# Design review: a minibinder for a ferric uptake regulator family protein

The starting design is a 78-residue minibinder with three helices. Its first two helices lie against a largely nonpolar patch of the target, a ferric uptake regulator family protein from candidate-phyla bacteria.

Target sequence: MRHGITHFKDLLGGEGYSWTRARSAVLTVLSTVPRPLRAEEIHRALRDARINLSSVYRALRLFERLKVVHRVELGEGAARYELADDYRDHHHHLVCDACGRIEDVAACPVEAAGLTRHIRKRTGFAVRSHVLELFGLCRACRRDAR

Starting binder sequence: MSKKEKKKQLEENKEIYLDVVNAARKFAKKEPDPYNGASIALTILELVELLNAELDEDERKEYDELKEKFRKIIEENQ

Modelled complex:
């Protein structure tokens, strides 16, 4: 168990924030879905009628301030959210330029190539986090682009 | 730069090269979609340039051949 929901409860409490139903539910969805989600998608995945969309947005803004969550910008349109690298397995993204589909890369190319270790060794810089998105065309759009 | 420092730097460059090439080949095999696999692998290979690792003649040839291989796969699967 690298990070359980109890870790987030302790983190929020240490920052002076209460452990609400909305906060717990949003973090649970982000911990279990292996791709970045729009706020509306998070809200649907909660399957809890007592939590409205505005509560999801407020939770996401708080988590972004606390660096528990980060925004994923995919050109024009609604922002998407995922757990910050410190709190998730290493997933990176392939983004379709035509339809906006996101495909998850299950392992981290940065870690697999030893990039952070080599940077530390060569320069002394201790890398804490990184963002990697690759842009191109998904399978469906490659076929349609003909 | 002393001989000792130059030798250490060459060993570090070799280690970087091997880590990058091994990672690129691994991701190319692992991804079910050849276009995705080649795209990821080509990005990984370019980390050699980001890390500013000097390649010897044999490594340069292998590196260039590998990049061309992945570019060809991308073109063939568009």
């Amino acid at each position: 168990m690298r990070h359980g929901i109890t870790h987030f409860k302790d983190l929020l409490g240490g920052e002076g924030y209460s452990w609400t139903r909305a906060r717990s539910a949003v973090l649970t969805v982000l911990s279990t879905v292996p791709r970045p989600l729009r706020a509306e998608e998070i809200h649907r995945a909660l399957r809890d009628a007592r939590i409205n969309l505005s509560s999801v947005y407020r939770a996401l803004r708080l988590f972004e301030r606390l660096k528990v969550v980060h925004r994923v910008e995919l050109g024009e349109g609604a922002a998407r959210y995922e757990l910050a690298d410190d709190y998730r397995d290493h997933h990176h993204h392939l983004v379709c330029d035509a339809c906006g589909r996101i495909e998850d890369v299950a392992a981290c190319p940065v870690e697999a190539a030893g990039l952070t270790r080599h940077i530390r060794k060569r320069t002394g810089f201790a890398v804490r986090s990184h963002v990697l998105e690759l842009f191109g065309l998904c399978r469906a759009c490659r076929r349609d682009a003909r | 730069m002393s001989k000792k420092e130059k030798k250490k730097q060459l060993e570090e460059n070799k280690e970087i090269y091997l880590d990058v090439v091994n990672a690129a080949r691994k991701f190319a095999k692992k991804e079910p979609d050849p276009y995705n696999g080649a795209s990821i692998a080509l990005t990984i290979l370019e980390l050699v340039e980001l890390l500013n690792a000097e390649l010897d003649e044999d490594e340069r040839k292998e590196y260039d051949e590998l990049k061309e291989k992945f570019r060809k796969i991308i073109e063939e699967n568009q």

Binder helix 1 packs along target Ala107, Pro109, Ala112, Ala113 and His118, and forms salt bridges with target Arg117 and Lys121. Helix 2 covers target Leu94, Val105, Pro109, Leu115 and Leu134. Between these helices, binder Asp33 pairs with target Arg139 and Arg142. Every structure and outcome here comes from computation, with no assay behind it.

## 1. Binder positions 48 and 58

This variant has isoleucine in place of Val48 in helix 2 and glutamate in place of Asp58 in helix 3. Neither original residue has a steady target contact.

The sequence containing both changes is predicted to bind about as tightly as the start, which remains the running best. The new side chains also stay clear of the target, probably explaining the indifference.

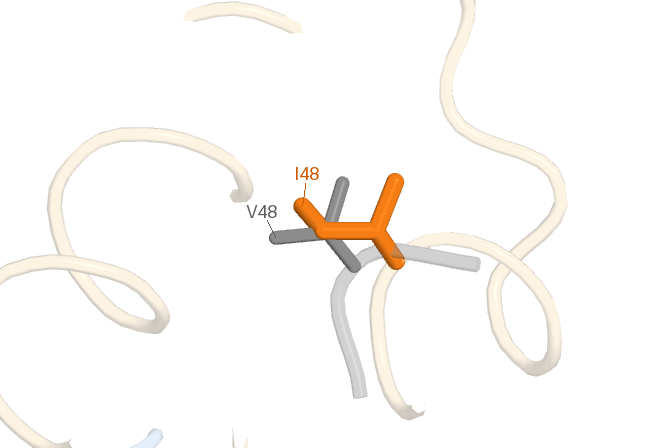
Isoleucine replaces binder Val48, with no target residue near enough to draw; close-ups show old side chains in gray, new ones in orange and target residues in blue. Here and below, any dashes link polar atoms that lie close in one sampled model; the text follows the consensus of the predictions, so the two can differ.

## 2. Binder positions 12 and 53

The changes are lysine in place of Glu12 in helix 1 and glutamate in place of Ala53 in a loop. Glu12 grazes target Lys121, and Ala53 grazes target Arg122.

The predicted affinity trails that of the running best by a wide margin, and both changes are dropped. No reliable pose emerges. Lysine may be repelled by this positive stretch of the target, but the loop change could also be responsible.

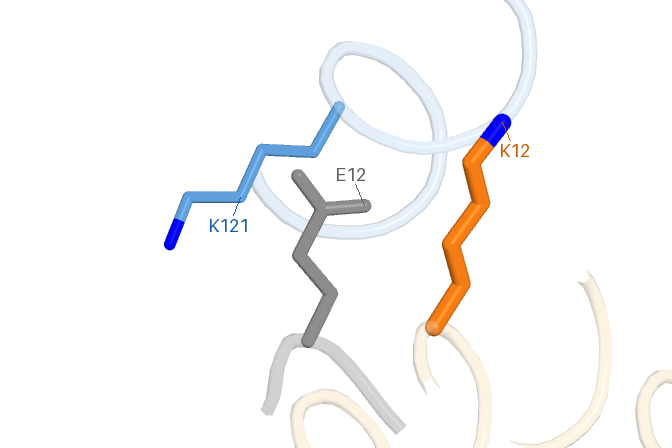
Lysine replaces binder Glu12, shown with target Lys121.

## 3. Binder positions 53 and 77

Glycine goes in place of Ala53, near target Arg122, and tyrosine in place of Asn77 in helix 3, which has a backbone hydrogen bond with target Arg142.

This variant's computed affinity is far lower than the running best's, so it is set aside. Its placement is too uncertain to read contacts from. Glycine might loosen the loop, or tyrosine might crowd its surroundings.

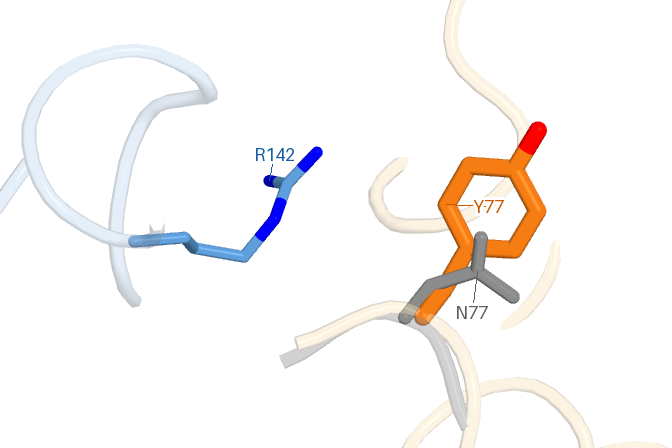
Tyrosine replaces binder Asn77, shown with target Arg142 after laying the variant onto the earlier design's pose.

## 4. Binder positions 43 and 47

Helix 2 receives methionine in place of Thr43, which packs against target Leu134, and phenylalanine in place of Leu47, which rests on target Leu115.

Versus the running best, this variant is predicted to be the stronger binder, and both changes carry forward. Met43 reaches target Pro109, Leu132 and Leu134, while Phe47 covers target Val110, Ala113 and Leu115. Binder Phe27, Ile40 and Leu51 also gain packing. The larger hydrophobic side chains probably fill this nonpolar surface better, though their separate contributions are unknown.

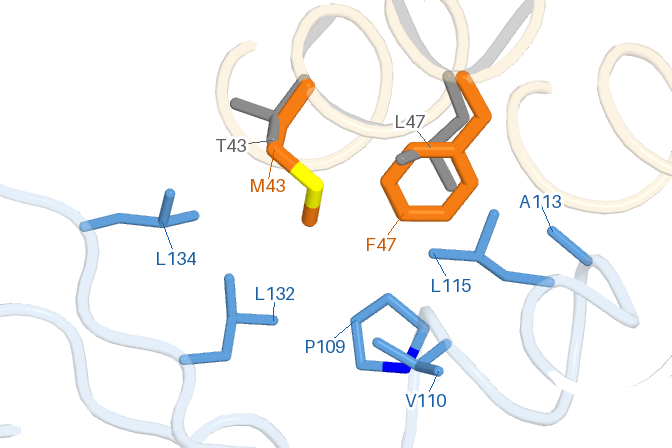
Methionine and phenylalanine replace binder Thr43 and Leu47, shown with target Pro109, Val110, Ala113, Leu115, Leu132 and Leu134.

## 5. Binder positions 13 and 20

Helix 1 takes tyrosine in place of Asn13, which hydrogen-bonds to target Arg122, and tryptophan in place of Val20, which lightly touches target Ala113.

With these changes, the binder is expected to bind far less tightly, and neither is kept. The model finds no convincing pose. Tryptophan may be too bulky for its spot, and tyrosine may disrupt the hydrogen bond.

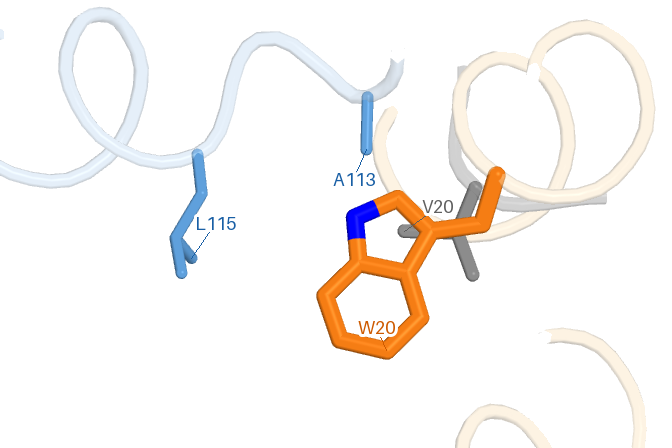
Tryptophan replaces binder Val20, shown with target Ala113 and Leu115.

## 6. Binder positions 12 and 33

This variant carries aspartate in place of Glu12, now just brushing target Arg122, and methionine in place of Asp33, a loop residue salt-bridged to target Arg142.

Per the model, the pair sharply lowers affinity, so the running best stands. No dependable pose is available. Methionine cannot form the salt bridge, which is a plausible cause, although the shorter acid at position 12 may matter too.

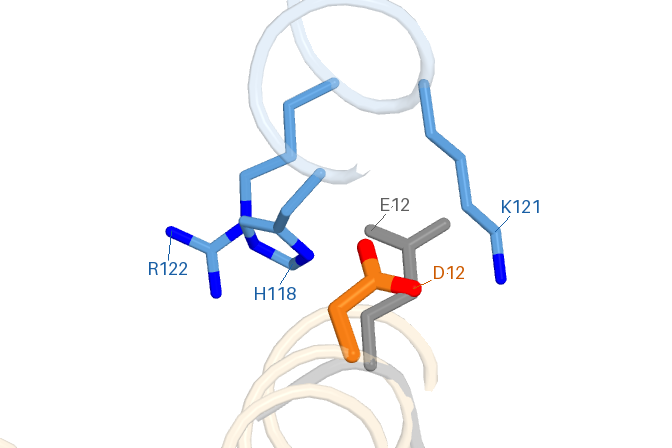
Aspartate replaces binder Glu12, shown with target His118, Lys121 and Arg122.

## 7. Binder positions 51 and 78

Alanine goes in place of Leu51 in helix 2, and methionine in place of the terminal Gln78. Leu51 packs against target Leu115, His118 and Ile119 and has a backbone hydrogen bond with target Arg122. Gln78 has one with target Arg146.

The sequence containing these changes binds with roughly unchanged tightness in the prediction and is not adopted. Both backbone bonds survive, but position 51 loses its packing. Binder Phe47 gains target Pro109, while binder Phe27 and Ile40 lose some contact. Leucine's packing may be dispensable here, or its loss may be offset.

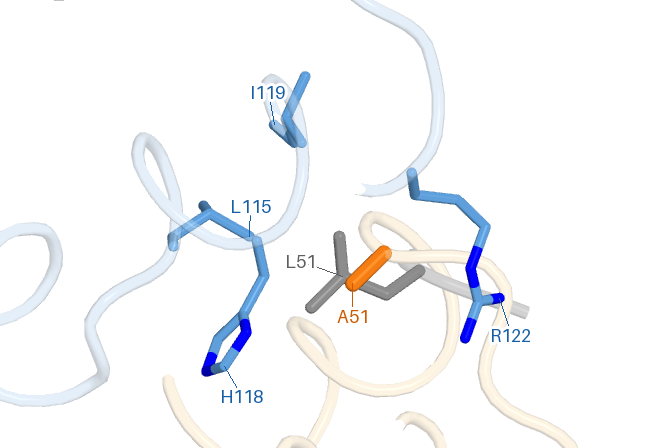
Alanine replaces binder Leu51, shown with target Leu115, His118, Ile119 and Arg122.

## 8. Binder positions 9 and 13

Helix 1 receives arginine in place of Gln9 and aspartate in place of Asn13. Gln9 skims target Arg122, and Asn13 hydrogen-bonds to it.

The modelled affinity exceeds that of the running best, and this variant takes over. Asp13 forms a salt bridge with target Arg122, and binder Arg9 packs against the same residue despite their like charges. Binder Phe47 loses target Val110. Nearby acids may offset the repulsion and let the arginines lie together, but neither change is tested alone.

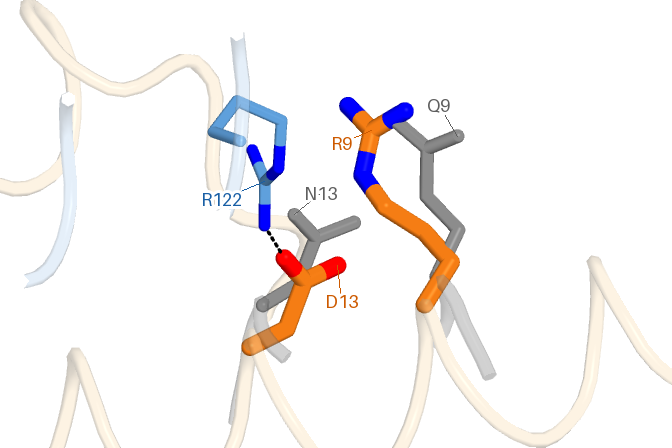
Arginine and aspartate replace binder Gln9 and Asn13, shown with target Arg122.

## 9. Binder positions 40 and 51

Helix 2 takes leucine in place of Ile40, which packs on target Val105 and Pro109, and tyrosine in place of Leu51, which contacts target Leu115, His118, Ile119 and Arg122.

The variant's predicted affinity is much lower than the running best's, and it is discarded. Leu40 keeps target Val105 but trades Pro109 for Leu134. Tyr51 retains leucine's contacts and adds a hydrogen bond to the backbone of target Leu115. These contacts do not explain so large a decline.

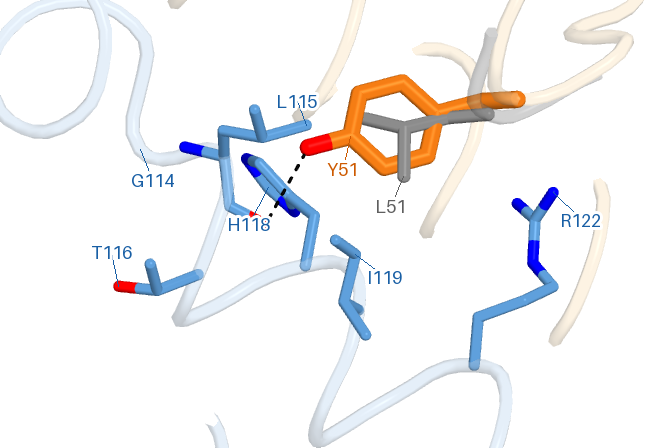
Tyrosine replaces binder Leu51, shown with target Leu115, His118, Ile119, Arg122 and neighbors.

## 10. Binder positions 12 and 40

The changes are isoleucine in place of Glu12, which now forms a salt bridge with target Arg122, and methionine in place of Ile40, which lies on target Val105 and Pro109.

Versus the running best, this variant is predicted to be much the weaker binder, and it goes no further. Ile12 only grazes the arginine, while Met40 keeps isoleucine's partners. The lost salt bridge is the visible suspect, though both replacements of Ile40 accompany steep declines, so its shape may also matter.

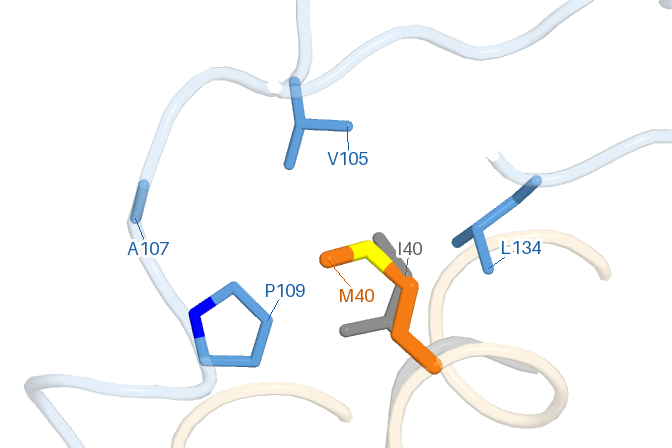
Methionine replaces binder Ile40, shown with target Val105, Ala107, Pro109 and Leu134.

## 11. Binder positions 50 and 51

Helix 2 has alanine in place of Leu50 and glutamine in place of Leu51. Both leucines pack against target Leu115, and Leu51 also reaches target His118 and Ile119.

With this pair, the binder is expected to bind less tightly, so the leucines stay. Ala50 has no steady contact, and Gln51 keeps only target Leu115 and the backbone bond with target Arg122. Since an earlier variant tolerates alanine at 51, the cost may come from uncovering Leu115 at position 50 or from placing a polar group beside it.

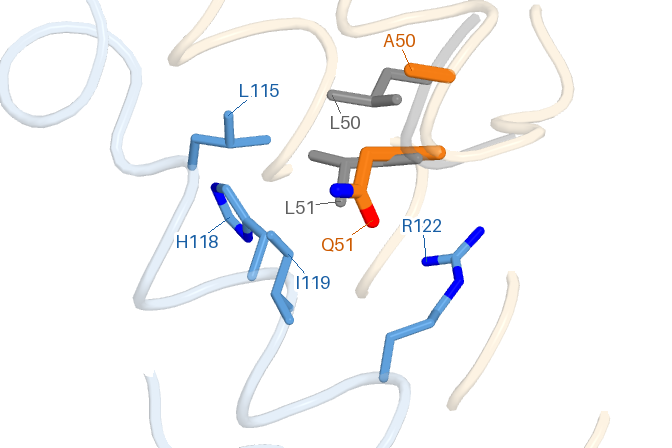
Alanine and glutamine replace binder Leu50 and Leu51, shown with target Leu115, His118, Ile119 and Arg122.

## 12. Binder positions 27 and 31

Methionine goes in place of Phe27 in helix 1, and glutamine in place of Glu31 in the following loop. Phe27 packs against target Ala107, Cys108 and Pro109, while Glu31 brushes target Val105 and Ala106.

Per the model, these changes boost affinity, and the variant becomes the running best. Met27 touches only target Ala107, but Gln31 hydrogen-bonds to the backbone of target Asp104 and Ala106. Unlike glutamate, an amide can donate to backbone carbonyls and brings no negative charge toward Asp104. That may explain the gain, though methionine could contribute.

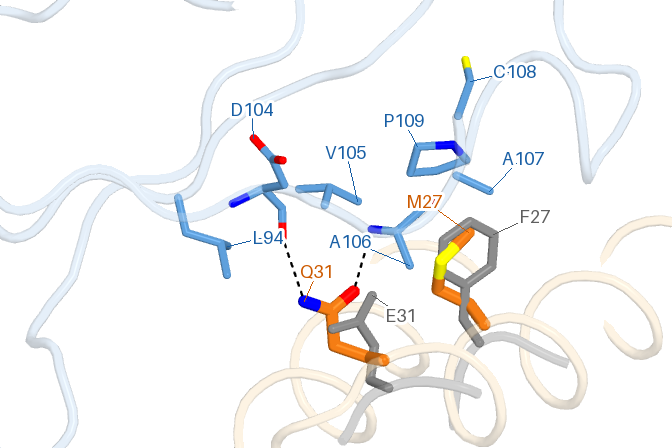
Methionine and glutamine replace binder Phe27 and Glu31, shown with target Leu94 and Asp104 through Pro109.

## 13. Binder positions 20 and 23

Helix 1 takes leucine in place of Val20, which grazes target Ala113, and arginine in place of Ala23, which packs against target Ala112 and Ala113.

The sequence containing both is predicted to bind far more loosely and is dropped. No trustworthy pose results. As with tryptophan at 20, added bulk may keep the helix from settling against the target's small alanines.

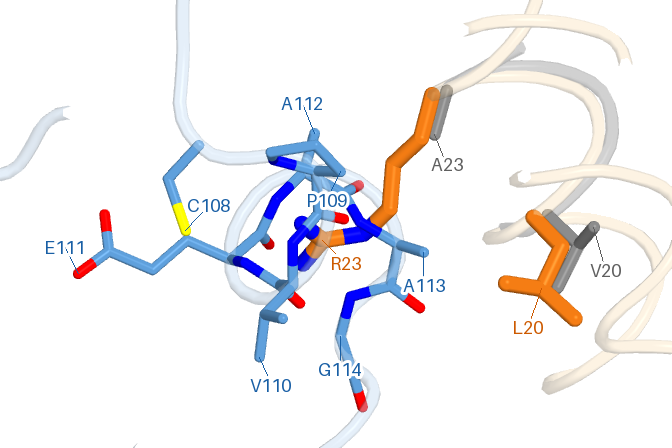
Leucine and arginine replace binder Val20 and Ala23, shown with target Cys108 through Gly114 after laying the variant onto the earlier design's pose.

## 14. Binder positions 9 and 43

This variant has glutamine in place of Arg9, which lies against target Arg122, and histidine in place of Met43, which spans target Pro109, Leu132 and Leu134.

Its computed affinity trails that of the running best, which is retained. Gln9 hardly touches the arginine, and His43 keeps only target Leu134. Binder Met27 and Lys30 gain packing, while Gln31 loses its bond to target Asp104. Histidine is probably too polar and rigid for methionine's niche, though losing Arg9 may share the blame.

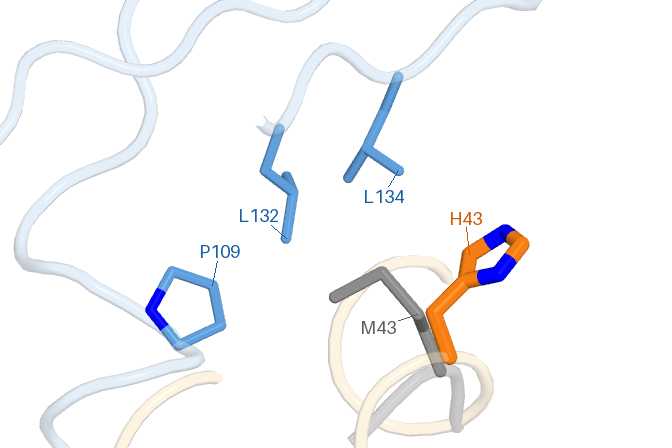
Histidine replaces binder Met43, shown with target Pro109, Leu132 and Leu134.

## 15. Binder positions 15 and 51

Glutamine goes in place of Glu15, the helix 1 residue salt-bridged to target Lys121, and valine in place of Leu51, which packs on target Leu115, His118 and Ile119.

Predicted affinity is lower than the running best's, and neither change is kept. Gln15 merely brushes target His118, and Val51 retains just the backbone bond with target Arg122. The alanine variant loses the same packing without an evident penalty, which points tentatively to the missing salt bridge.

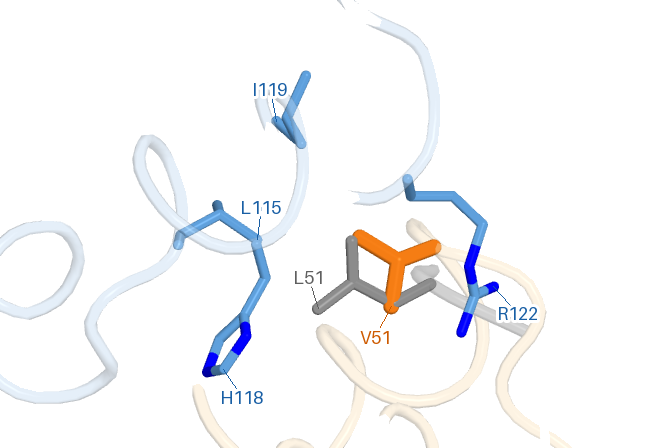
Valine replaces binder Leu51, shown with target Leu115, His118, Ile119 and Arg122.

## 16. Binder positions 9 and 31

The changes are serine in place of Arg9, which packs against target Arg122, and leucine in place of Gln31, which hydrogen-bonds to the backbone of target Asp104 and Ala106.

Versus the running best, this variant is modelled as the weaker binder and is set aside. Ser9 only skims the arginine, and Leu31 only skims target Val105. Binder Asp33 regains target Arg142 and Ile40 regains target Leu134, apparently without compensating. Leucine's side chain cannot hydrogen-bond, a likely cost, although both variants that remove Arg9 also decline.

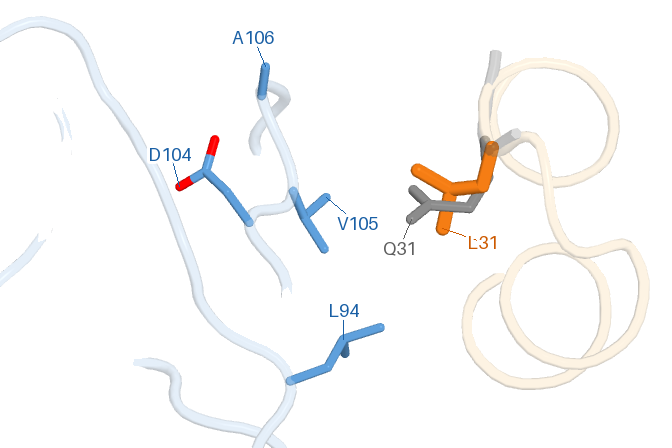
Leucine replaces binder Gln31, shown with target Leu94, Asp104, Val105 and Ala106.

## 17. Binder positions 19 and 44

Glutamate goes in place of Asp19 in helix 1, and lysine in place of Ile44 in helix 2. Asp19 forms a salt bridge with target Arg117 and a hydrogen bond with target His118, while Ile44 packs on target Pro109.

With these changes, the binder is expected to bind far less tightly, and the running best stands. The pose is unresolved. Lysine may bury a charge against the proline, and the longer acid may miss aspartate's partners.

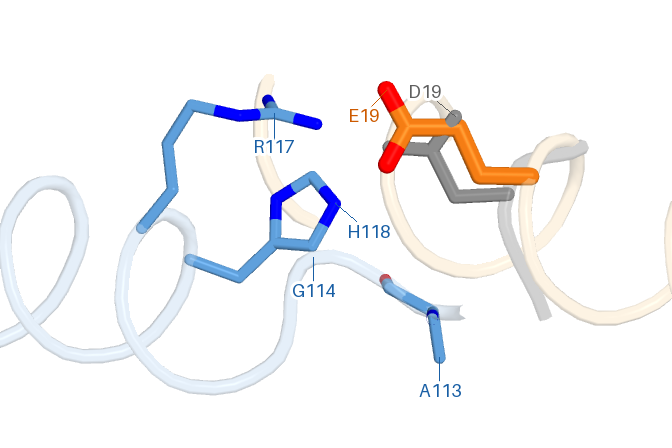
Glutamate replaces binder Asp19, shown with target Ala113, Gly114, Arg117 and His118 after laying the variant onto the earlier design's pose.

## The resulting design

The best design overall is variant 12, which carries Arg9, Asp13, Met27, Gln31, Met43 and Phe47. It is predicted to bind far more tightly than the start, with a confidently modelled interface.

Final binder sequence: MSKKEKKKRLEEDKEIYLDVVNAARKMAKKQPDPYNGASIALMILEFVELLNAELDEDERKEYDELKEKFRKIIEENQ

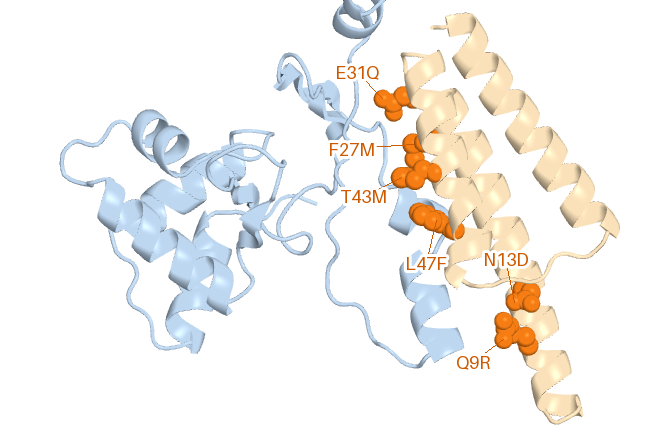
The final complex, with the target in pale blue, the binder in pale orange and side chains that differ from the start as orange spheres.

## What this target wants

The predictions favor a hydrophobic face on binder helix 2, with large side chains at the center. Met43 reaches target Pro109, Leu132 and Leu134, and Phe47 covers target Ala113 and Leu115. Binder Ile40, Ile44 and Leu50 are best kept, while position 51 appears more forgiving, at least toward alanine.

Around that core, the predictions favor acids at binder positions 12 and 13 for target Arg122, at 15 for Lys121, at 19 for Arg117 and at 33 for Arg139 and Arg142. Binder Arg9 also fits beside target Arg122 when those acids are present. At the other edge, they favor an amide at binder position 31 that bonds to the target backbone, accompanied by Met27.

They disfavor added bulk at binder positions 20 and 23, polar or charged groups in the hydrophobic face, and loss of the acids. Even the variants that alter an acid's length at 12 or 19 fare poorly. Because every variant combines changes, these preferences for individual positions remain inferences.